Client: The target is the bacterial tautomerase YusQ: MPVVDITVRRGRSRSVLRAIADGVHQALVDQFGIPVEDRFQVIHQKEPHEFIYSPDFLGGPRTEDFVLIRIVVGKDRPVERKHALYRTIAENLTLRAGIDAEDVFILLDSVTVSDLSAAGGRPFNPPHLVTNEEQ

The starting nanobody is: EVQLVESGGGLVQAGGSLGLSCSASGLVSSIATMGWYRQAPGKQREFVARININGIIKYADTVKGRFTISRDNAKNTVYLQMNSLKPEDTAVYYCSSGLLRGERYWGQGTLVTVSS

Backbone model:
Amino acid sequence: MPVVDITVRRGRSRSVLRAIADGVHQALVDQFGIPVEDRFQVIHQKEPHEFIYSPDFLGGPRTEDFVLIRIVVGKDRPVERKHALYRTIAENLTLRAGIDAEDVFILLDSVTVSDLSAAGGRPFNPPHLVTNEEQ
Amino acid sequence: EVQLVESGGGLVQAGGSLGLSCSASGLVSSIATMGWYRQAPGKQREFVARININGIIKYADTVKGRFTISRDNAKNTVYLQMNSLKPEDTAVYYCSSGLLRGERYWGQGTLVTVSS
């Protein structure tokens, strides 16, 4: 159910792009308990003039390997789980893709089950079900 | 907790070669990456090359094909072989290590001057 947007500069190999995408998904599995099969990701590859970021605001030095990761999840988590997610993403990208941790920028947003439709225009939250937060 | 010591800087003519080395000591078991950055006068520090513990290597576009990074894991030492040097490669070169948990350490730097 997480939807992930990964933005990178164009020119990375397929294997590097796959390593980045896999690293993000595995972090969601490990830290948020997302089922392995629950995977929706888009990789956006941008020309240099289409991808503008600060070299040193709250981090850096950033390089041409900068990775912007936006994650929308269907359930808010405690802040400690969010911090573990951020840490695990950076570790996975470092180990799997050789991305410097200072080049990893993560934005996490949460929605509720009433905010999504996975298929057919059908509500994800049928009228008699409770949210995951209550369970 | 990690100390980094660079060596090998100096003056070289354009088109020449120079090798840098960097030794890590201290809490070396936590090092995830080692690499090189450089800073020319009046410019921001920029990435040059890095190698992670799994052997994945990255280069800045401006040095690809001319520079080679390698690592001696037994000595916790990283090397930067710089070939086909250009005057724009003139900078202070810094060794850097990134720990798995995001902490980053820097050496004191070594000056490389490429004369035309």

Consultant: All the structures and binding effects we discuss come from computation, not measurement.

Client: Numbering each chain sequentially, is binding impaired by the nanobody mutation I56L?

Consultant: Yes, it's predicted to be impaired. In CDR2, Ile56 rests against the target's Arg96, Ala97 and Gly98, where a helix ends. Leucine gives no reliable docked structure. It's just as hydrophobic but branches differently, so shape probably matters here.

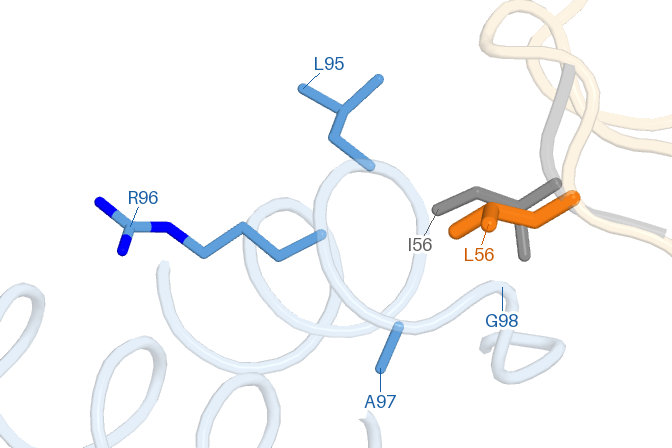
I56L beside target Leu95, Arg96, Ala97 and Gly98, with the old side chain gray, the new one orange and target residues blue. Here and below, any dashes link polar atoms that lie close in one sampled model; some don't hold up in repeat predictions, and the text doesn't count them.

Client: Would you keep L100E or drop it?

Consultant: Drop it; predicted binding suffers badly. Leu100 in CDR3 lies against the target's helical Glu91 and Leu95. Glutamate probably replaces a hydrophobic contact with repulsion from Glu91.

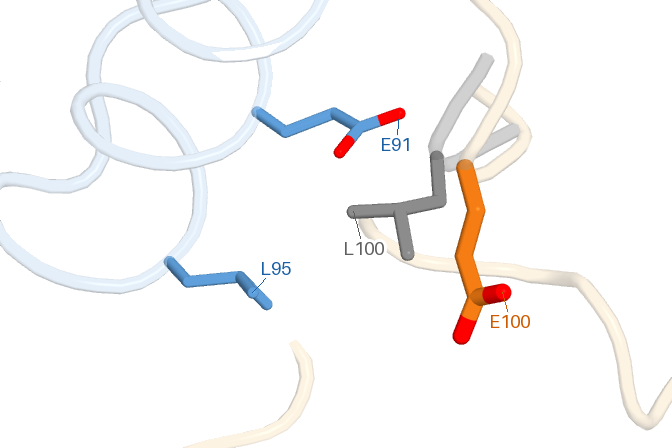
L100E with target Glu91 and Leu95.

Client: Is N54I worse at binding than the template, our best design so far?

Consultant: Yes, far worse in the prediction. Asn54 in CDR2 hydrogen-bonds to the backbone of target Leu95. Isoleucine's side chain can't do that, which may be why the complex becomes uncertain.

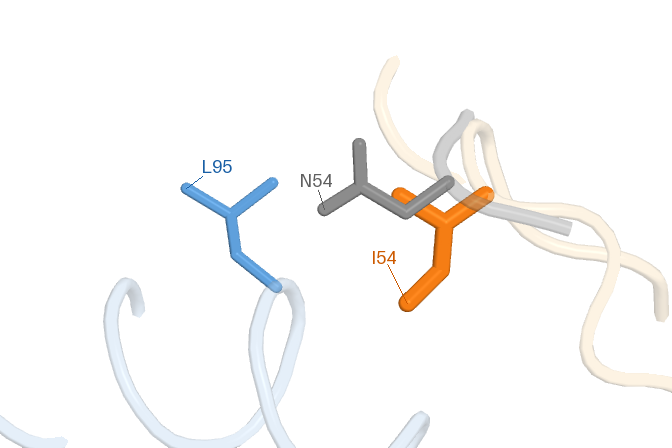
N54I with target Leu95.

Client: Tell me if R101I compromises binding.

Consultant: Yes, computed binding is severely compromised. Arg101 in CDR3 forms a salt bridge with target Glu91 and touches the like-charged Arg87. Isoleucine removes both the repulsion and the bridge, and the bridge seems to matter more.

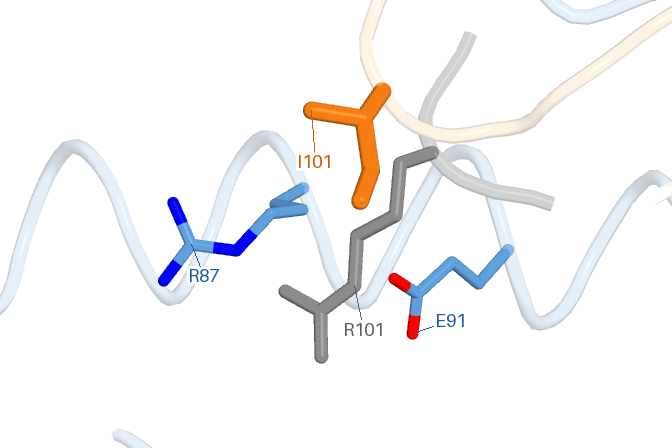
R101I with target Arg87 and Glu91.

Client: Is binding impaired by G102F?

Consultant: Yes, heavily, by prediction. Gly102 in CDR3 only grazes the target's Ala101 and Glu102. An aromatic ring may not fit there, or the loop may need glycine's flexibility.

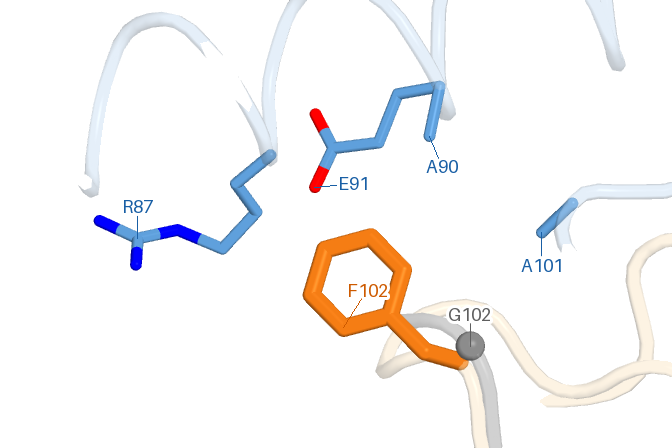
G102F with target Arg87, Ala90, Glu91 and Ala101.

Client: And G102R, keep or drop?

Consultant: Drop it; modelled binding falls sharply. Arginine might seem suited to the nearby target Glu102, yet no dependable complex emerges. Since two very different large residues both lose, I suspect limited room or backbone geometry.

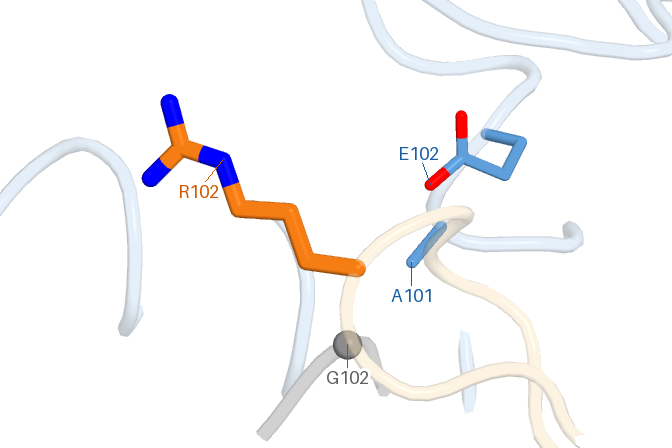
G102R with target Ala101 and Glu102.

Client: Is T33E worse than the template?

Consultant: Yes, it's expected to be much worse. Thr33 in CDR1 just brushes target Thr94. Glutamate would bring a negative charge toward the target's Asp100, a plausible cause, though the variant has no settled placement to confirm it.

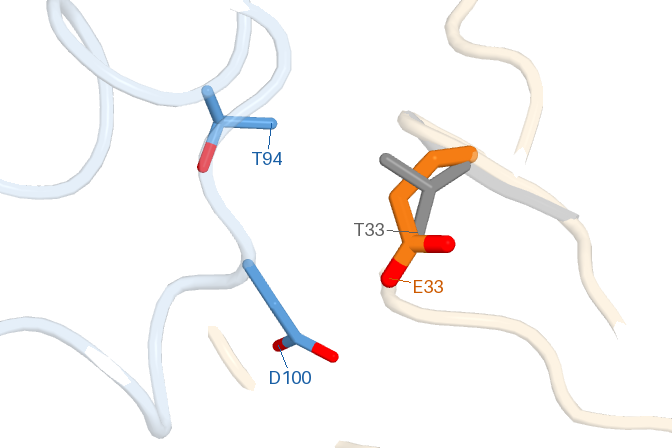
T33E with target Thr94 and Asp100.

Client: Tell me whether I53P compromises binding.

Consultant: It does, greatly, in the prediction. Ile53 in CDR2 leans on target Leu95. Proline shortens that hydrophobic reach and constrains the backbone, perhaps disturbing the neighboring nanobody residues Asn52 and Asn54, which both hydrogen-bond to the target.

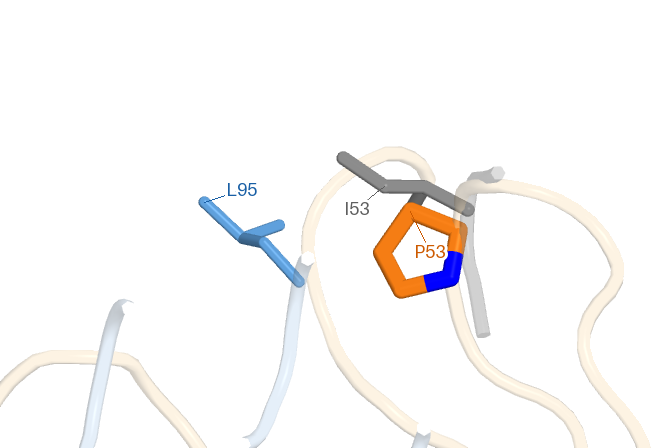
I53P with target Leu95.

Client: Is binding impaired by G98R?

Consultant: Not at all; it's predicted to be enhanced. The nanobody's Gly98, in CDR3, has no consistent contact. Arginine reaches the target's Asp100, Ala101 and Glu102 and forms salt bridges with both acids, so its length and charge appear to suit this patch.

Elsewhere, nanobody Gln44 gains a hydrogen bond to target Asp56, Lys58 settles against target Asp65, and Arg101 against target Glu91, while Trp106 leaves target Pro61. This variant becomes the template.

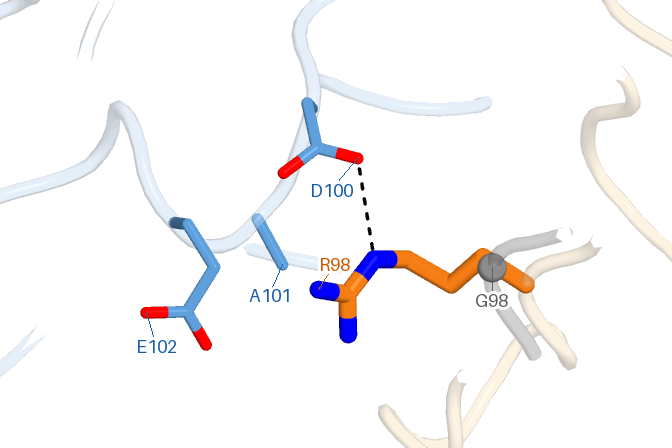
G98R with target Asp100, Ala101 and Glu102.

Client: Would you keep or drop R98F?

Consultant: Drop it; computed binding suffers greatly. Phenylalanine offers bulk but can't form salt bridges with target Asp100 and Glu102. Simply filling the space apparently isn't enough.

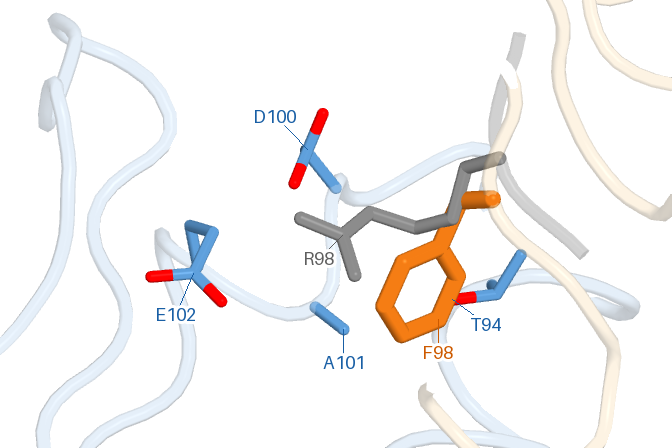
R98F with target Thr94, Asp100, Ala101 and Glu102.

Client: Is the variant with I53G, K58S and R101S worse than the template?

Consultant: Yes, far worse, by prediction. In the template, Ile53 lightly touches target Leu95, and Arg101 pairs with target Glu91. Lys58, in CDR2, forms a salt bridge with target Asp65 and a hydrogen bond to the backbone of Ala97. Both bridges are removed at once, but this round can't assign blame to any one mutation.

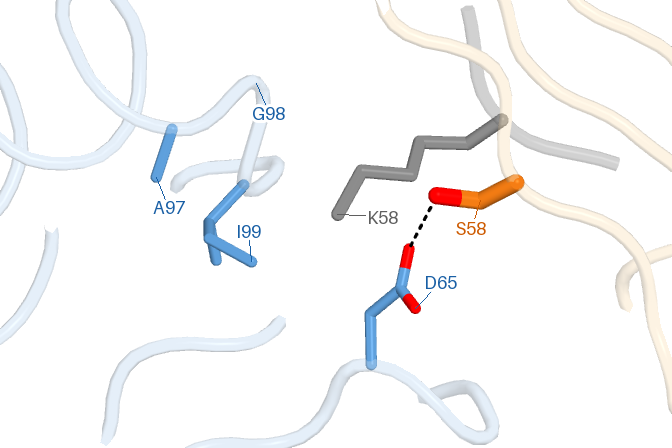
K58S with target Asp65, Ala97, Gly98 and Ile99.

Client: Tell me if A32V, N52S and L100R together compromise binding.

Consultant: Yes, modelled binding is badly compromised. Ala32 in CDR1 skims target Thr94, Asn52 bonds to that residue's backbone, and Leu100 covers target Glu91, Thr94 and Leu95. Serine may be too short for the bond, and arginine may suit the hydrophobic contact poorly, but their effects can't be separated.

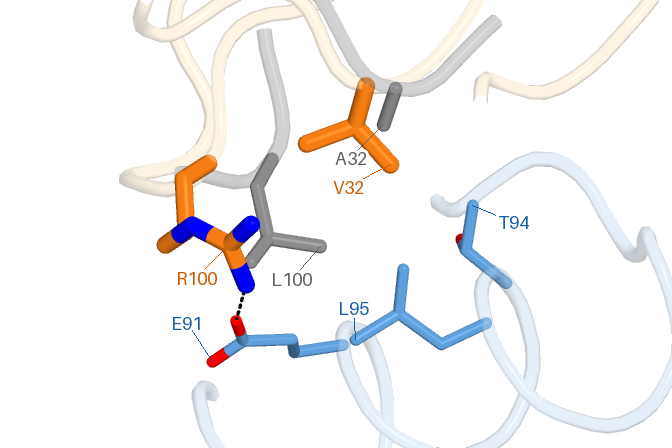
L100R and A32V with target Glu91, Thr94 and Leu95.

Client: Is binding impaired by K58H?

Consultant: No, the prediction has it enhanced. Histidine trades lysine's salt bridge with target Asp65 for a hydrogen bond, while retaining the contacts with target Gly98 and the Ala97 backbone. Lysine sits near the target's Arg12, so a mostly neutral side chain may relieve repulsion.

Nanobody Asn52 also gains contact with target Gly98 and a bond to the Leu95 backbone, and Ile56 meets target Arg96, though the bond from Gln44 to target Asp56 goes. K58H joins G98R in the template.

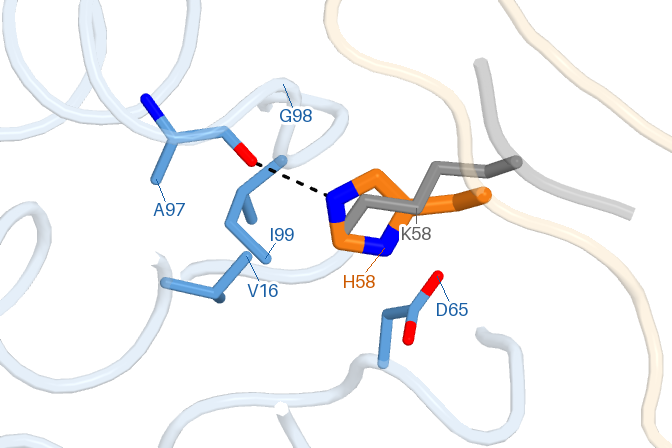
K58H with target Val16, Asp65, Ala97, Gly98 and Ile99.

Client: Keep or drop R104V?

Consultant: Drop it; expected binding is much weaker. Arg104 in CDR3 forms a salt bridge with target Asp100, which short, uncharged valine can't replace. Nanobody Arg98 also engages that aspartate, but apparently doesn't compensate.

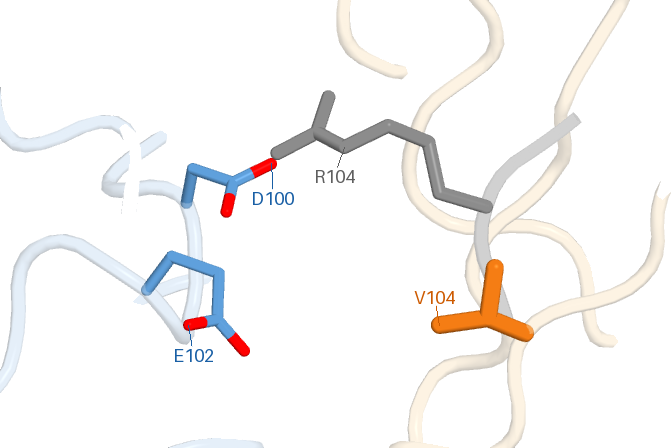
R104V with target Asp100 and Glu102.

Client: Is the combination of T33R, H58V and R104Y worse than the template?

Consultant: Yes, computed to be far worse. Valine can't make His58's hydrogen bond to target Asp65, tyrosine gives up Arg104's bridge to target Asp100, and arginine adds bulk where Thr33 scarcely meets target Thr94. The lost bridge fits the previous round, but any of these mutations could contribute.

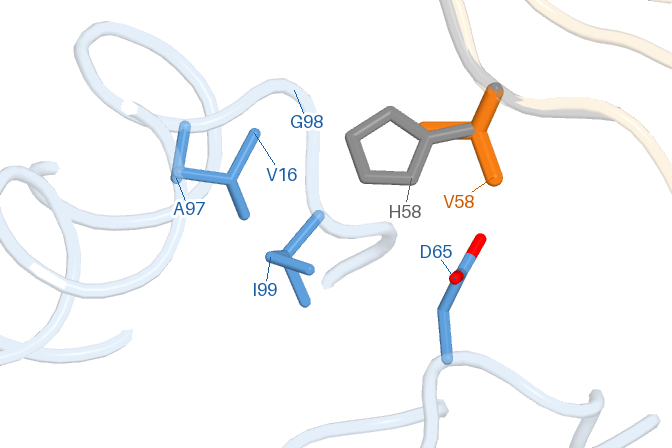
H58V with target Val16, Asp65, Ala97, Gly98 and Ile99.

Client: Tell me if H58S, R98L and R101S compromise binding.

Consultant: Yes, severely, in the prediction. Leucine removes Arg98's bridges to target Asp100 and Glu102. The serines replace His58, which bonds to target Asp65 and Ala97, and Arg101, which only grazes target Glu91 in this template. Given R98F, losing Arg98 is a likely cause, though it isn't isolated here.

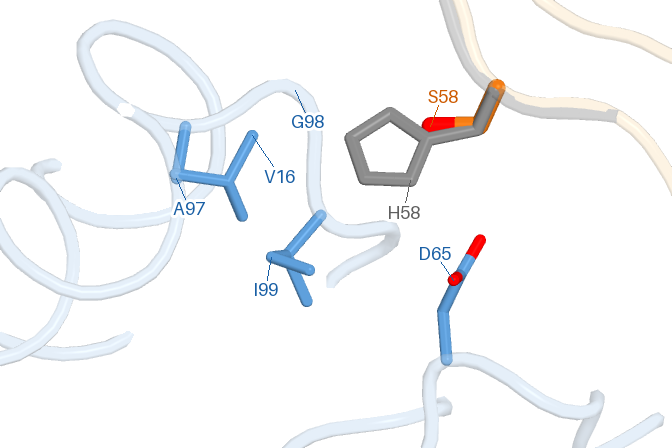
H58S with target Val16, Asp65, Ala97, Gly98 and Ile99.

Client: Is binding impaired by S30G, T33I and H58S together?

Consultant: Not at all; predicted binding improves, and this becomes the template. CDR1 position 30 makes no regular contact before or after. Ile33 rests on target Gly98, where threonine merely brushed Thr94. Ser58 still hydrogen-bonds to target Asp65, but gives up histidine's contacts with Ala97 and Gly98. Nanobody Arg50 also loses its bond to the target's Gly98 backbone.

Isoleucine may supply packing that serine gives up, though no single mutation can take the credit. Serine at 58 is tolerated here, suggesting that its companions hurt the earlier combinations.

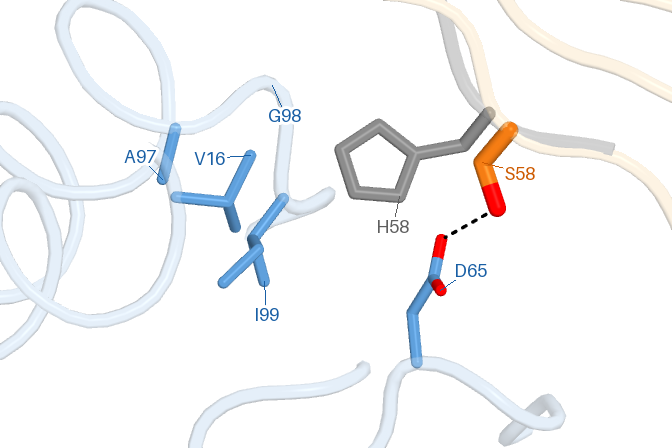
H58S with target Val16, Asp65, Ala97, Gly98 and Ile99.

Client: Which design is best overall?

Consultant: That one, carrying S30G, T33I, K58S and G98R. It's predicted to bind far better than the start, with a confidently modelled interface.

Its sequence is: EVQLVESGGGLVQAGGSLGLSCSASGLVSGIAIMGWYRQAPGKQREFVARININGIISYADTVKGRFTISRDNAKNTVYLQMNSLKPEDTAVYYCSSRLLRGERYWGQGTLVTVSS

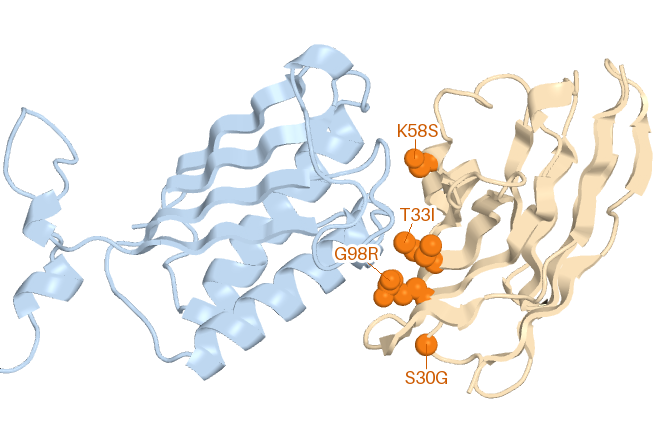
The whole final complex, with the target pale blue, the nanobody pale orange and side chains that differ from the start as orange spheres.

Client: So what does this target want from a binder?

Consultant: The predictions favor arginines facing its acidic residues. Nanobody Arg98 pairs with target Asp100 and Glu102, Arg104 with Asp100, and Arg101 with Glu91. Arg50, which no round changes, pairs with target Asp65 and Asp103.

Along the target's helix end, from Thr94 to Gly98, they favor well-fitting hydrophobic side chains at nanobody positions 33, 56 and 100, with Asn52 and Asn54 bonding to the backbone. Position 58 seems to need a hydrogen-bond donor for target Asp65, without needing a charge. In the framework, also untested, Tyr37 and Phe47 rest on target Pro61 and Thr63, and Asp61 pairs with target Arg9.

The predictions argue against hydrophobic replacements for Arg98, Arg101 or Arg104, glutamate at 33 or 100, leucine at 56, isoleucine at 54, proline at 53, and large side chains in place of the nanobody's Gly102.